Nanobody design against a Bacillaceae extradiol dioxygenase

Target, an extradiol dioxygenase or one domain of it: MAFTSKNIFINLPVVDLEKSTNFFKELGFEINPQFSDETTSCMIISDHIYAMIMIEESFKGFSKKEIVNTTTSAEAIFCLSAESRDQVDKLVKKALTNGGKPYNDPLDHGFMYIWGFQDVDGHLWEVVYMYEDDEMNQQ

Starting nanobody (VHH), numbered sequentially: EVQLVESGGGLVQPGGSLRLSCVGSGRTFSILKMGWYRQAPGQEPEFLARISRLGTTEYADSVKGRFTISRDLAKSTVYLQMDYLKPEDTAVYYCNAALAMIPYEAWGQGTQVTVSS

The two are predicted to dock like this:
């Protein structure tokens, strides 16, 4: 039987916790104060998906590794689903006007619409809308 | 996993003092913040105090000025100093620790505090 897991808790290093927390709050993400303090913000992505964003010292202390330099390297791409094409555009445009940076152009693959951004620390995010069957049939 | 053991509860007269201790074991470096809650029979749990990883404290209005939270990082211990105790402070007192890497908290088994003459 294959292993399955109910939850994921992604730990991400940030340089300025207040700035990063505010960036994601402006995008519409909620913070759980019970699991947050001056070193860590518990960002709720969905029912079972969280990002624990934390100051670099804490991240290095837990990981025992150096932090990736996002100006020259990438650690991961976090791809989020959206409920509509408009939601993709709104989320990415909000990121780009609130301190995020361009990453790529919006692209319509026929079966999906995808666009991305870099957050204030250079972590890579993409947002995707998968067209419904009736939308695909109109094409 | 973090395991928590409370001590220091007991019977005390009104106006008296008690100091509760909570010793953590396991991976204590993963603790984000520690706190104290209490629950009297037939009531919802009540937040009392918490102390963050960097030492920032927070108190419920009901105990501010009478209760003091502190910690000894070297001993992985958090304390609750309770002064000028009243009969309404009678409850089971629980230690709590929130974790840094996952949104999960650990609870102790509780220690009874009874304030009566």
């Amino acid at each position: 039987m294959a292993f399955t897991s109910k939850n994921i808790f992604i730990n991400l290093p940030v340089v300025d916790l207040e700035k990063s927390t505010n960036f994601f709050k402006e995008l519409g993400f909620e913070i759980n104060p019970q699991f947050s303090d001056e070193t860590t913000s518990c960002m709720i992505i969905s029912d079972h998906i969280y990002a624990m964003i934390m100051i670099e010292e804490s991240f290095k202390g837990f990981s025992k590794k150096e932090i990736v330099n996002t100006t020259t390297s990438a650690e991961a791409i976090f791809c989020l689903s959206a409920e509509s094409r408009d939601q993709v555009d709104k989320l990415v445009k909000k990121a780009l006007t609130n301190g995020g940076k361009p990453y790529n152009d919006p692209l319509d693959h026929g079966f999906m619409y995808i666009w991305g951004f870099q957050d204030v620390d250079g972590h890579l995010w993409e947002v995707v809308y998968m067209y419904e069957d009736d939308e695909m049939n109109q094409q | 996993e973090v395991q928590l053991v409370e001590s220091g509860g007991g019977l005390v007269q009104p106006g008296g003092s008690l100091r509760l201790s909570c010793v953590g074991s396991g991976r204590t470096f993963s603790i984000l913040k520690m706190g104290w809650y209490r629950q009297a029979p037939g009531q919802e749990p009540e937040f009392l105090a918490r102390i963050s990883r960097l030492g920032t404290t927070e108190y419920a209005d009901s105990v501010k000025g009478r209760f003091t939270i502190s910690r000894d990082l070297a001993k992985s211990t958090v304390y609750l100093q309770m002064d000028y105790l009243k009969p309404e402070d009678t409850a089971v007192y629980y230690c709590n620790a929130a974790l840094a890497m996952i949104p999960y908290e650990a609870w102790g088994q509780g220690t009874q505090v009874t304030v009566s003459s």

The site on the target comprised strand residues Phe9, Asn11, Thr40, Cys42, Tyr50, Met52 and Met54, the loop from Pro33 to Thr39, and helical Phe62. The nanobody's CDR1 and CDR2 lay mainly along that loop, while CDR3 reached the strands. All structures and outcomes here came from computation, with nothing measured in an assay. Each candidate was made from the best design so far, the current lead, and compared with it. Mutations always refer to the binder.

With R53F in CDR2 and P103L and Y104V in CDR3, the binder was predicted to underperform the starting design by far. Pro103 had nestled against the target's Phe9, Phe35, Cys42 and Tyr50, whereas Arg53 and Tyr104 had only grazed the site. No reliable complex emerged, but losing the well-packed proline was a plausible cause.

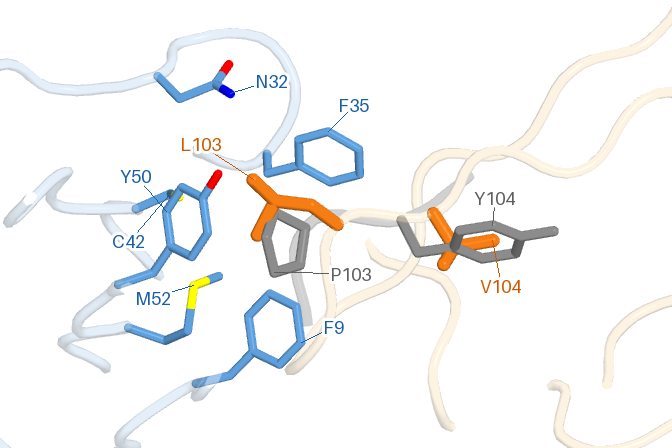
P103L and Y104V with target Phe9, Phe35, Cys42 and Tyr50, showing old side chains in gray, new ones in orange and target residues in blue. These views use one predicted model apiece and draw its polar contacts as dashes; the text goes by what most predictions agree on, which may be fewer bonds.

All told, the L54V, A98S, P103R candidate was predicted to bind much more weakly. Leu54 had rested on the target's Glu38 and Thr39, and Ala98 on Phe35. The candidate could not be placed with confidence; arginine at 103 may have suited its aromatic surroundings poorly, being long and charged.

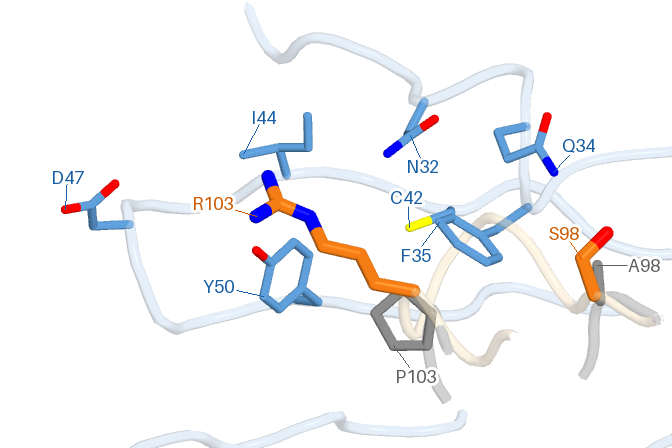
P103R and A98S laid onto the earlier pose, with target Gln34, Phe35, Cys42 and Tyr50.

The bottom line on L54Y, A98I and Y104W was far poorer predicted binding. Each mutation added bulk, at 54 beside the target's Glu38 and Thr39, and at 98 and 104 beside Phe35. Crowding was possible, but there was no dependable structure to confirm it.

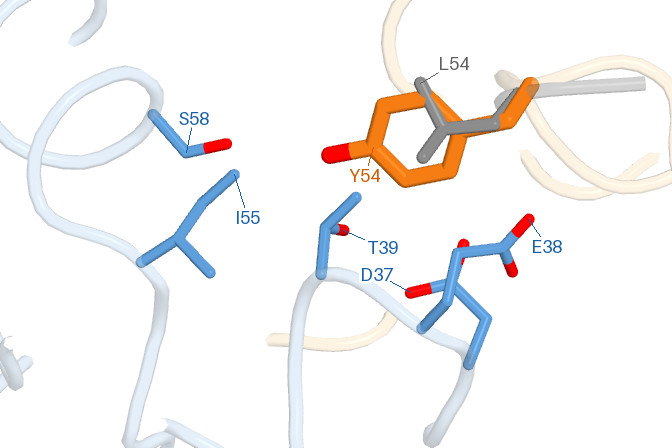
L54Y laid onto the earlier pose, with target Asp37, Glu38 and Thr39.

With L32F and T56F, the binder fell far behind the current lead in the prediction, and its position was uncertain. Leu32 in CDR1 had fitted against the target's Phe35, Ser36 and Asp37, and Thr56 in CDR2 had hydrogen-bonded to Glu38. Phenylalanine could not supply that bond and may have been too large at 32.

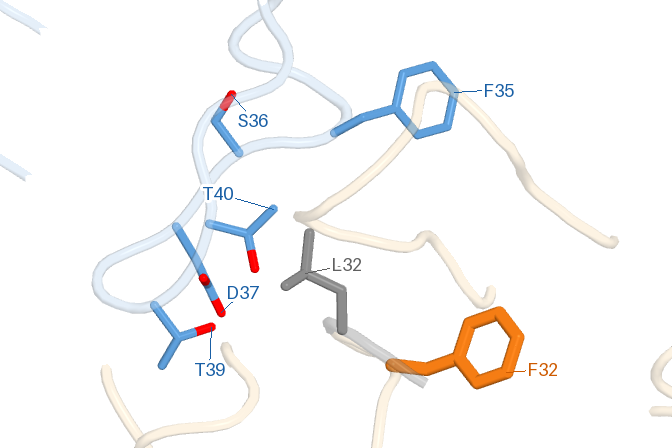
L32F laid onto the earlier pose, with target Phe35, Ser36 and Asp37.

The P103N candidate was predicted to bind far more weakly. This mutation alone left no convincing complex. A polar amide had replaced the ring packed among the target's Phe9, Phe35, Cys42 and Tyr50, suggesting that proline's nonpolar fit, its stiffening of CDR3, or both were important.

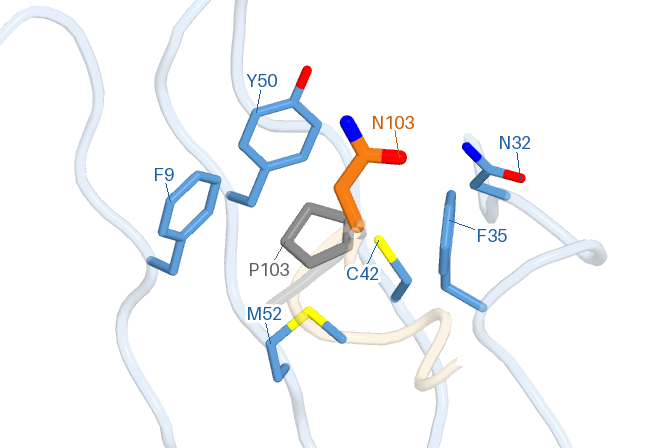
P103N laid onto the earlier pose, with target Phe9, Phe35, Cys42 and Tyr50.

For F29Y, L54D and A98T, the verdict was essentially unchanged predicted binding. Tyr29 still lay on the target's Phe62, and Thr98 on Phe35. Asp54, however, brought a negative charge close to Glu38 and no longer reached Thr39. The binder's Ser52 and Thr56 lost their hydrogen bonds to Glu38, and Leu32 left Ser36. The contacts did not explain why these losses cost so little, and the current lead stayed.

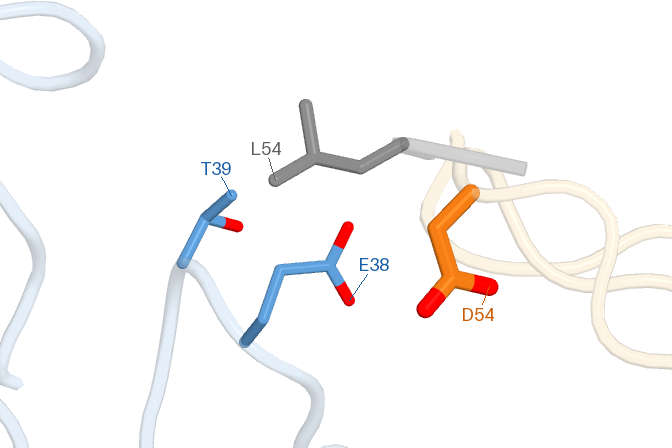
L54D with target Glu38 and Thr39.

With M101R in CDR3, the binder was predicted to outperform the current lead. Methionine had packed on the target's Phe62 while its backbone hydrogen-bonded to Asn11. Arginine kept both interactions and added a side-chain hydrogen bond to Asn11, the likely source of the gain. Its long stem and polar tip suited a spot where an aromatic ring neighbored an amide. The mutation was carried forward.

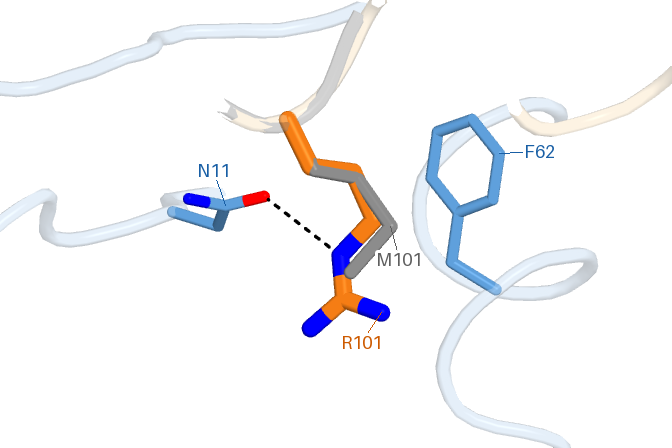
M101R with target Asn11 and Phe62.

Overall, the A98L, I102Y, Y104F candidate was predicted to bind more strongly. Leu98 extended alanine's contact with the target's Phe35 to Gln34, and Tyr102 lay on Phe9 as isoleucine had. Phe104 settled against Phe9, where tyrosine had merely brushed Phe35. Fuller packing by CDR3 apparently outweighed the loss of the hydrogen bond from binder Glu105 to Gln34. All three mutations entered the current lead, their separate contributions unknown.

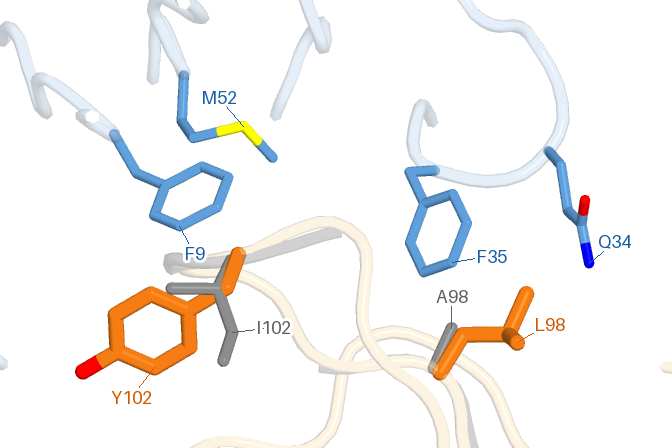
I102Y and A98L with target Phe9, Gln34 and Phe35.

The result for S30R, R101H and Y102I was much poorer predicted binding. Arg30 packed on the target's Phe62, which serine had hardly reached, and Ile102 stayed on Phe9. His101 kept the backbone bond and the Phe62 contact but lacked arginine's side-chain bond to Asn11. That loss probably contributed, though the contacts did not clearly account for so large a drop.

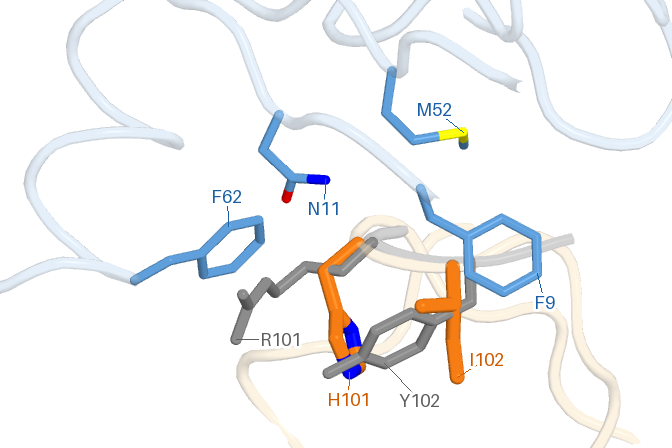
R101H and Y102I with target Phe9, Asn11, Met52 and Phe62.

With R101G and P103L in place, the binder was computed to trail the current lead badly. Gly101 gave up the hydrogen bonds to the target's Asn11 and the packing on Phe62. Leu103 touched more of the target than proline had, including Met52, and binder Ser30 gained Phe62, but Phe104 came off Phe9. The new contacts seemingly could not make up for a stripped position 101 and a more flexible loop.

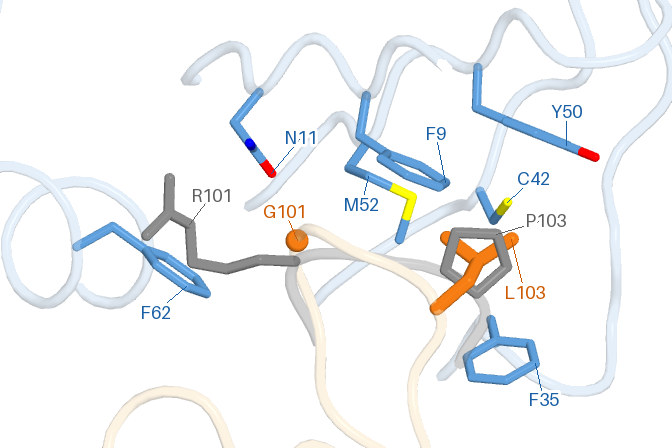
P103L and R101G with target Phe9, Asn11, Phe35, Met52 and Phe62.

Taken together, R50N, P103H and F104W gave far weaker predicted binding. Asn50 in CDR2 lost arginine's faint contact with the target's Gln34. His103 retained proline's aromatic neighbors and hydrogen-bonded to Asn32, but Trp104 left Phe9 and only skimmed Phe35. Binder Tyr102 also lost Phe9, so poorer coverage of that ring was a likely factor.

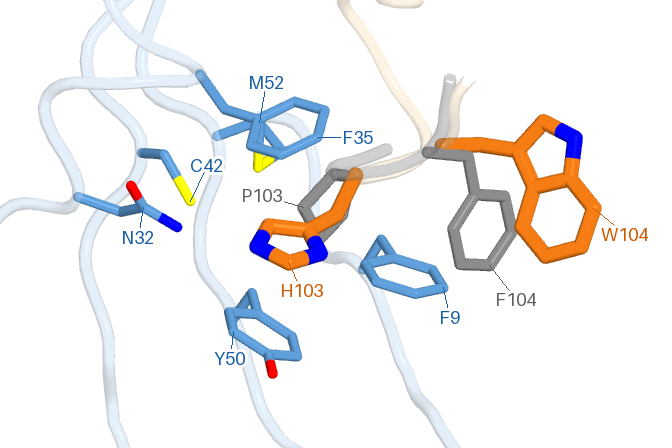
P103H and F104W with target Phe9, Asn32, Phe35 and Tyr50.

For S30D in CDR1 and L99M in CDR3, the prediction was improved binding. Before and after, residue 30 scarcely reached the target's Phe62 and residue 99 scarcely reached Phe35, so the contacts offered no explanation. Both mutations joined the current lead.

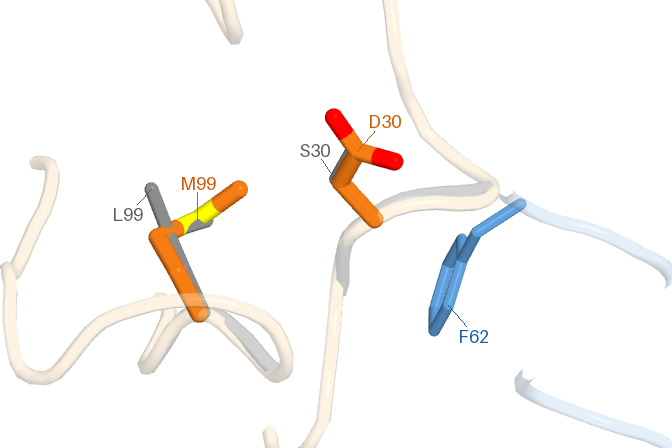
S30D and L99M with target Phe62.

With D30S, L54T and R101M, the binder was expected to underperform the current lead. Ser30 remained peripheral, and Thr54 traded leucine's packing on the target's Glu38 and Thr39 for a hydrogen bond to Glu38. Met101 lost the side-chain bond to Asn11, and binder Glu105 slipped off Phe35. The decline was consistent with the earlier gain from M101R, though the other mutations may have shared in it.

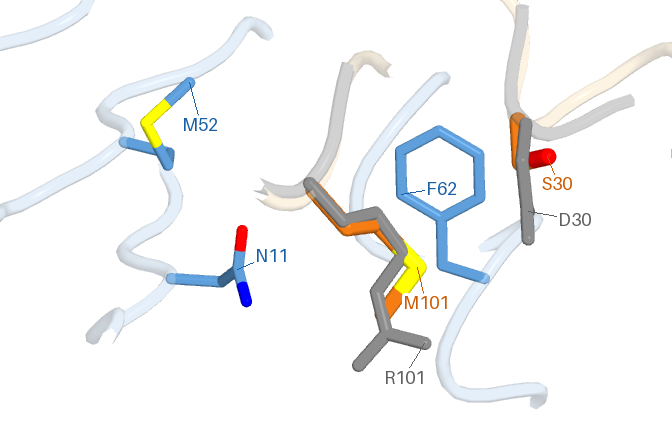
R101M and D30S with target Asn11, Met52 and Phe62.

On balance, the S52N, T56L, P103Y candidate was predicted to bind more weakly. Asn52 hydrogen-bonded to the target's Asp37 as well as serine's partner Glu38, but Leu56 gave up threonine's bond to Glu38. Tyr103 gained a hydrogen bond to Asn32 and lost Cys42. The binder's Leu54, Phe104 and Glu105 lost Thr39, Phe9 and Phe35 respectively, perhaps because the larger ring displaced the loops.

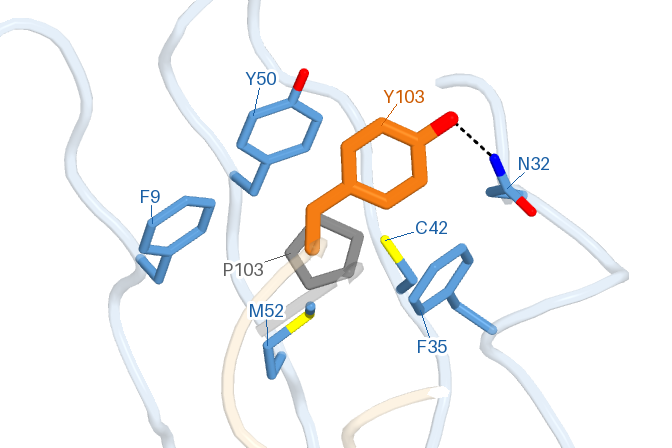
P103Y with target Phe9, Asn32, Phe35, Cys42 and Tyr50.

The bottom line on F29S, S52N and Y102R was greatly improved predicted binding. Ser29 relinquished most of phenylalanine's contact with the target's Gly61 and Phe62. Asn52 again bonded to Asp37 and Glu38, this time with Thr56 and Pro103 intact. Arg102 replaced tyrosine against Phe9, where its positive charge may have interacted favorably with the ring. No mutation could be credited individually, and all three were kept.

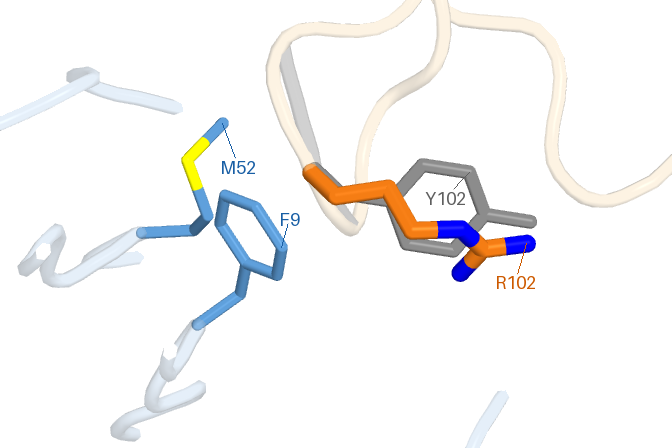
Y102R with target Phe9 and Met52.

That candidate was the best overall, with a confidently modelled interface and far stronger predicted binding than the start. It carried F29S, S30D, S52N, A98L, L99M, M101R, Y102R and Y104F.

Final sequence: EVQLVESGGGLVQPGGSLRLSCVGSGRTSDILKMGWYRQAPGQEPEFLARINRLGTTEYADSVKGRFTISRDLAKSTVYLQMDYLKPEDTAVYYCNALMARRPFEAWGQGTQVTVSS

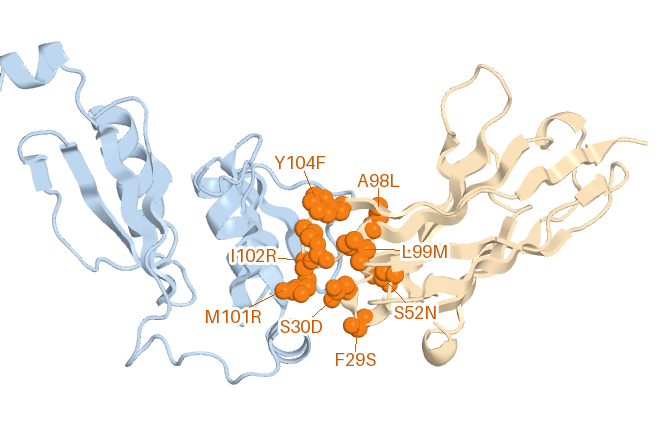
The whole final complex, with the target pale blue, the binder pale orange and side chains that differ from the start as orange spheres.

Against this target, the predictions favored a CDR3 fitted closely to the aromatic patch. Pro103 sat among the target's Phe9, Phe35, Cys42 and Tyr50, and every candidate replacing it lost ground, even when the replacement added contacts. Arginine at 101, packing on Phe62 and bonding to Asn11, was the only gain traced to a single mutation. With less certainty, the predictions favored leucine at 98 against Gln34 and Phe35, and arginine at 102 and phenylalanine at 104 against Phe9.

Along the target's loop, the favored arrangement had hydrogen-bond donors at 52 and 56 facing the acidic Asp37 and Glu38, and leucines packing at 32 and 54. Lys33, never varied, bonded to the loop's backbone. An aromatic residue at 29 was dispensable. The predictions argued for avoiding replacement of Pro103 or Arg101 and, more tentatively, since these came only in combinations, tryptophan at 104, aromatic residues at 32 or 54, and nonpolar side chains at 56.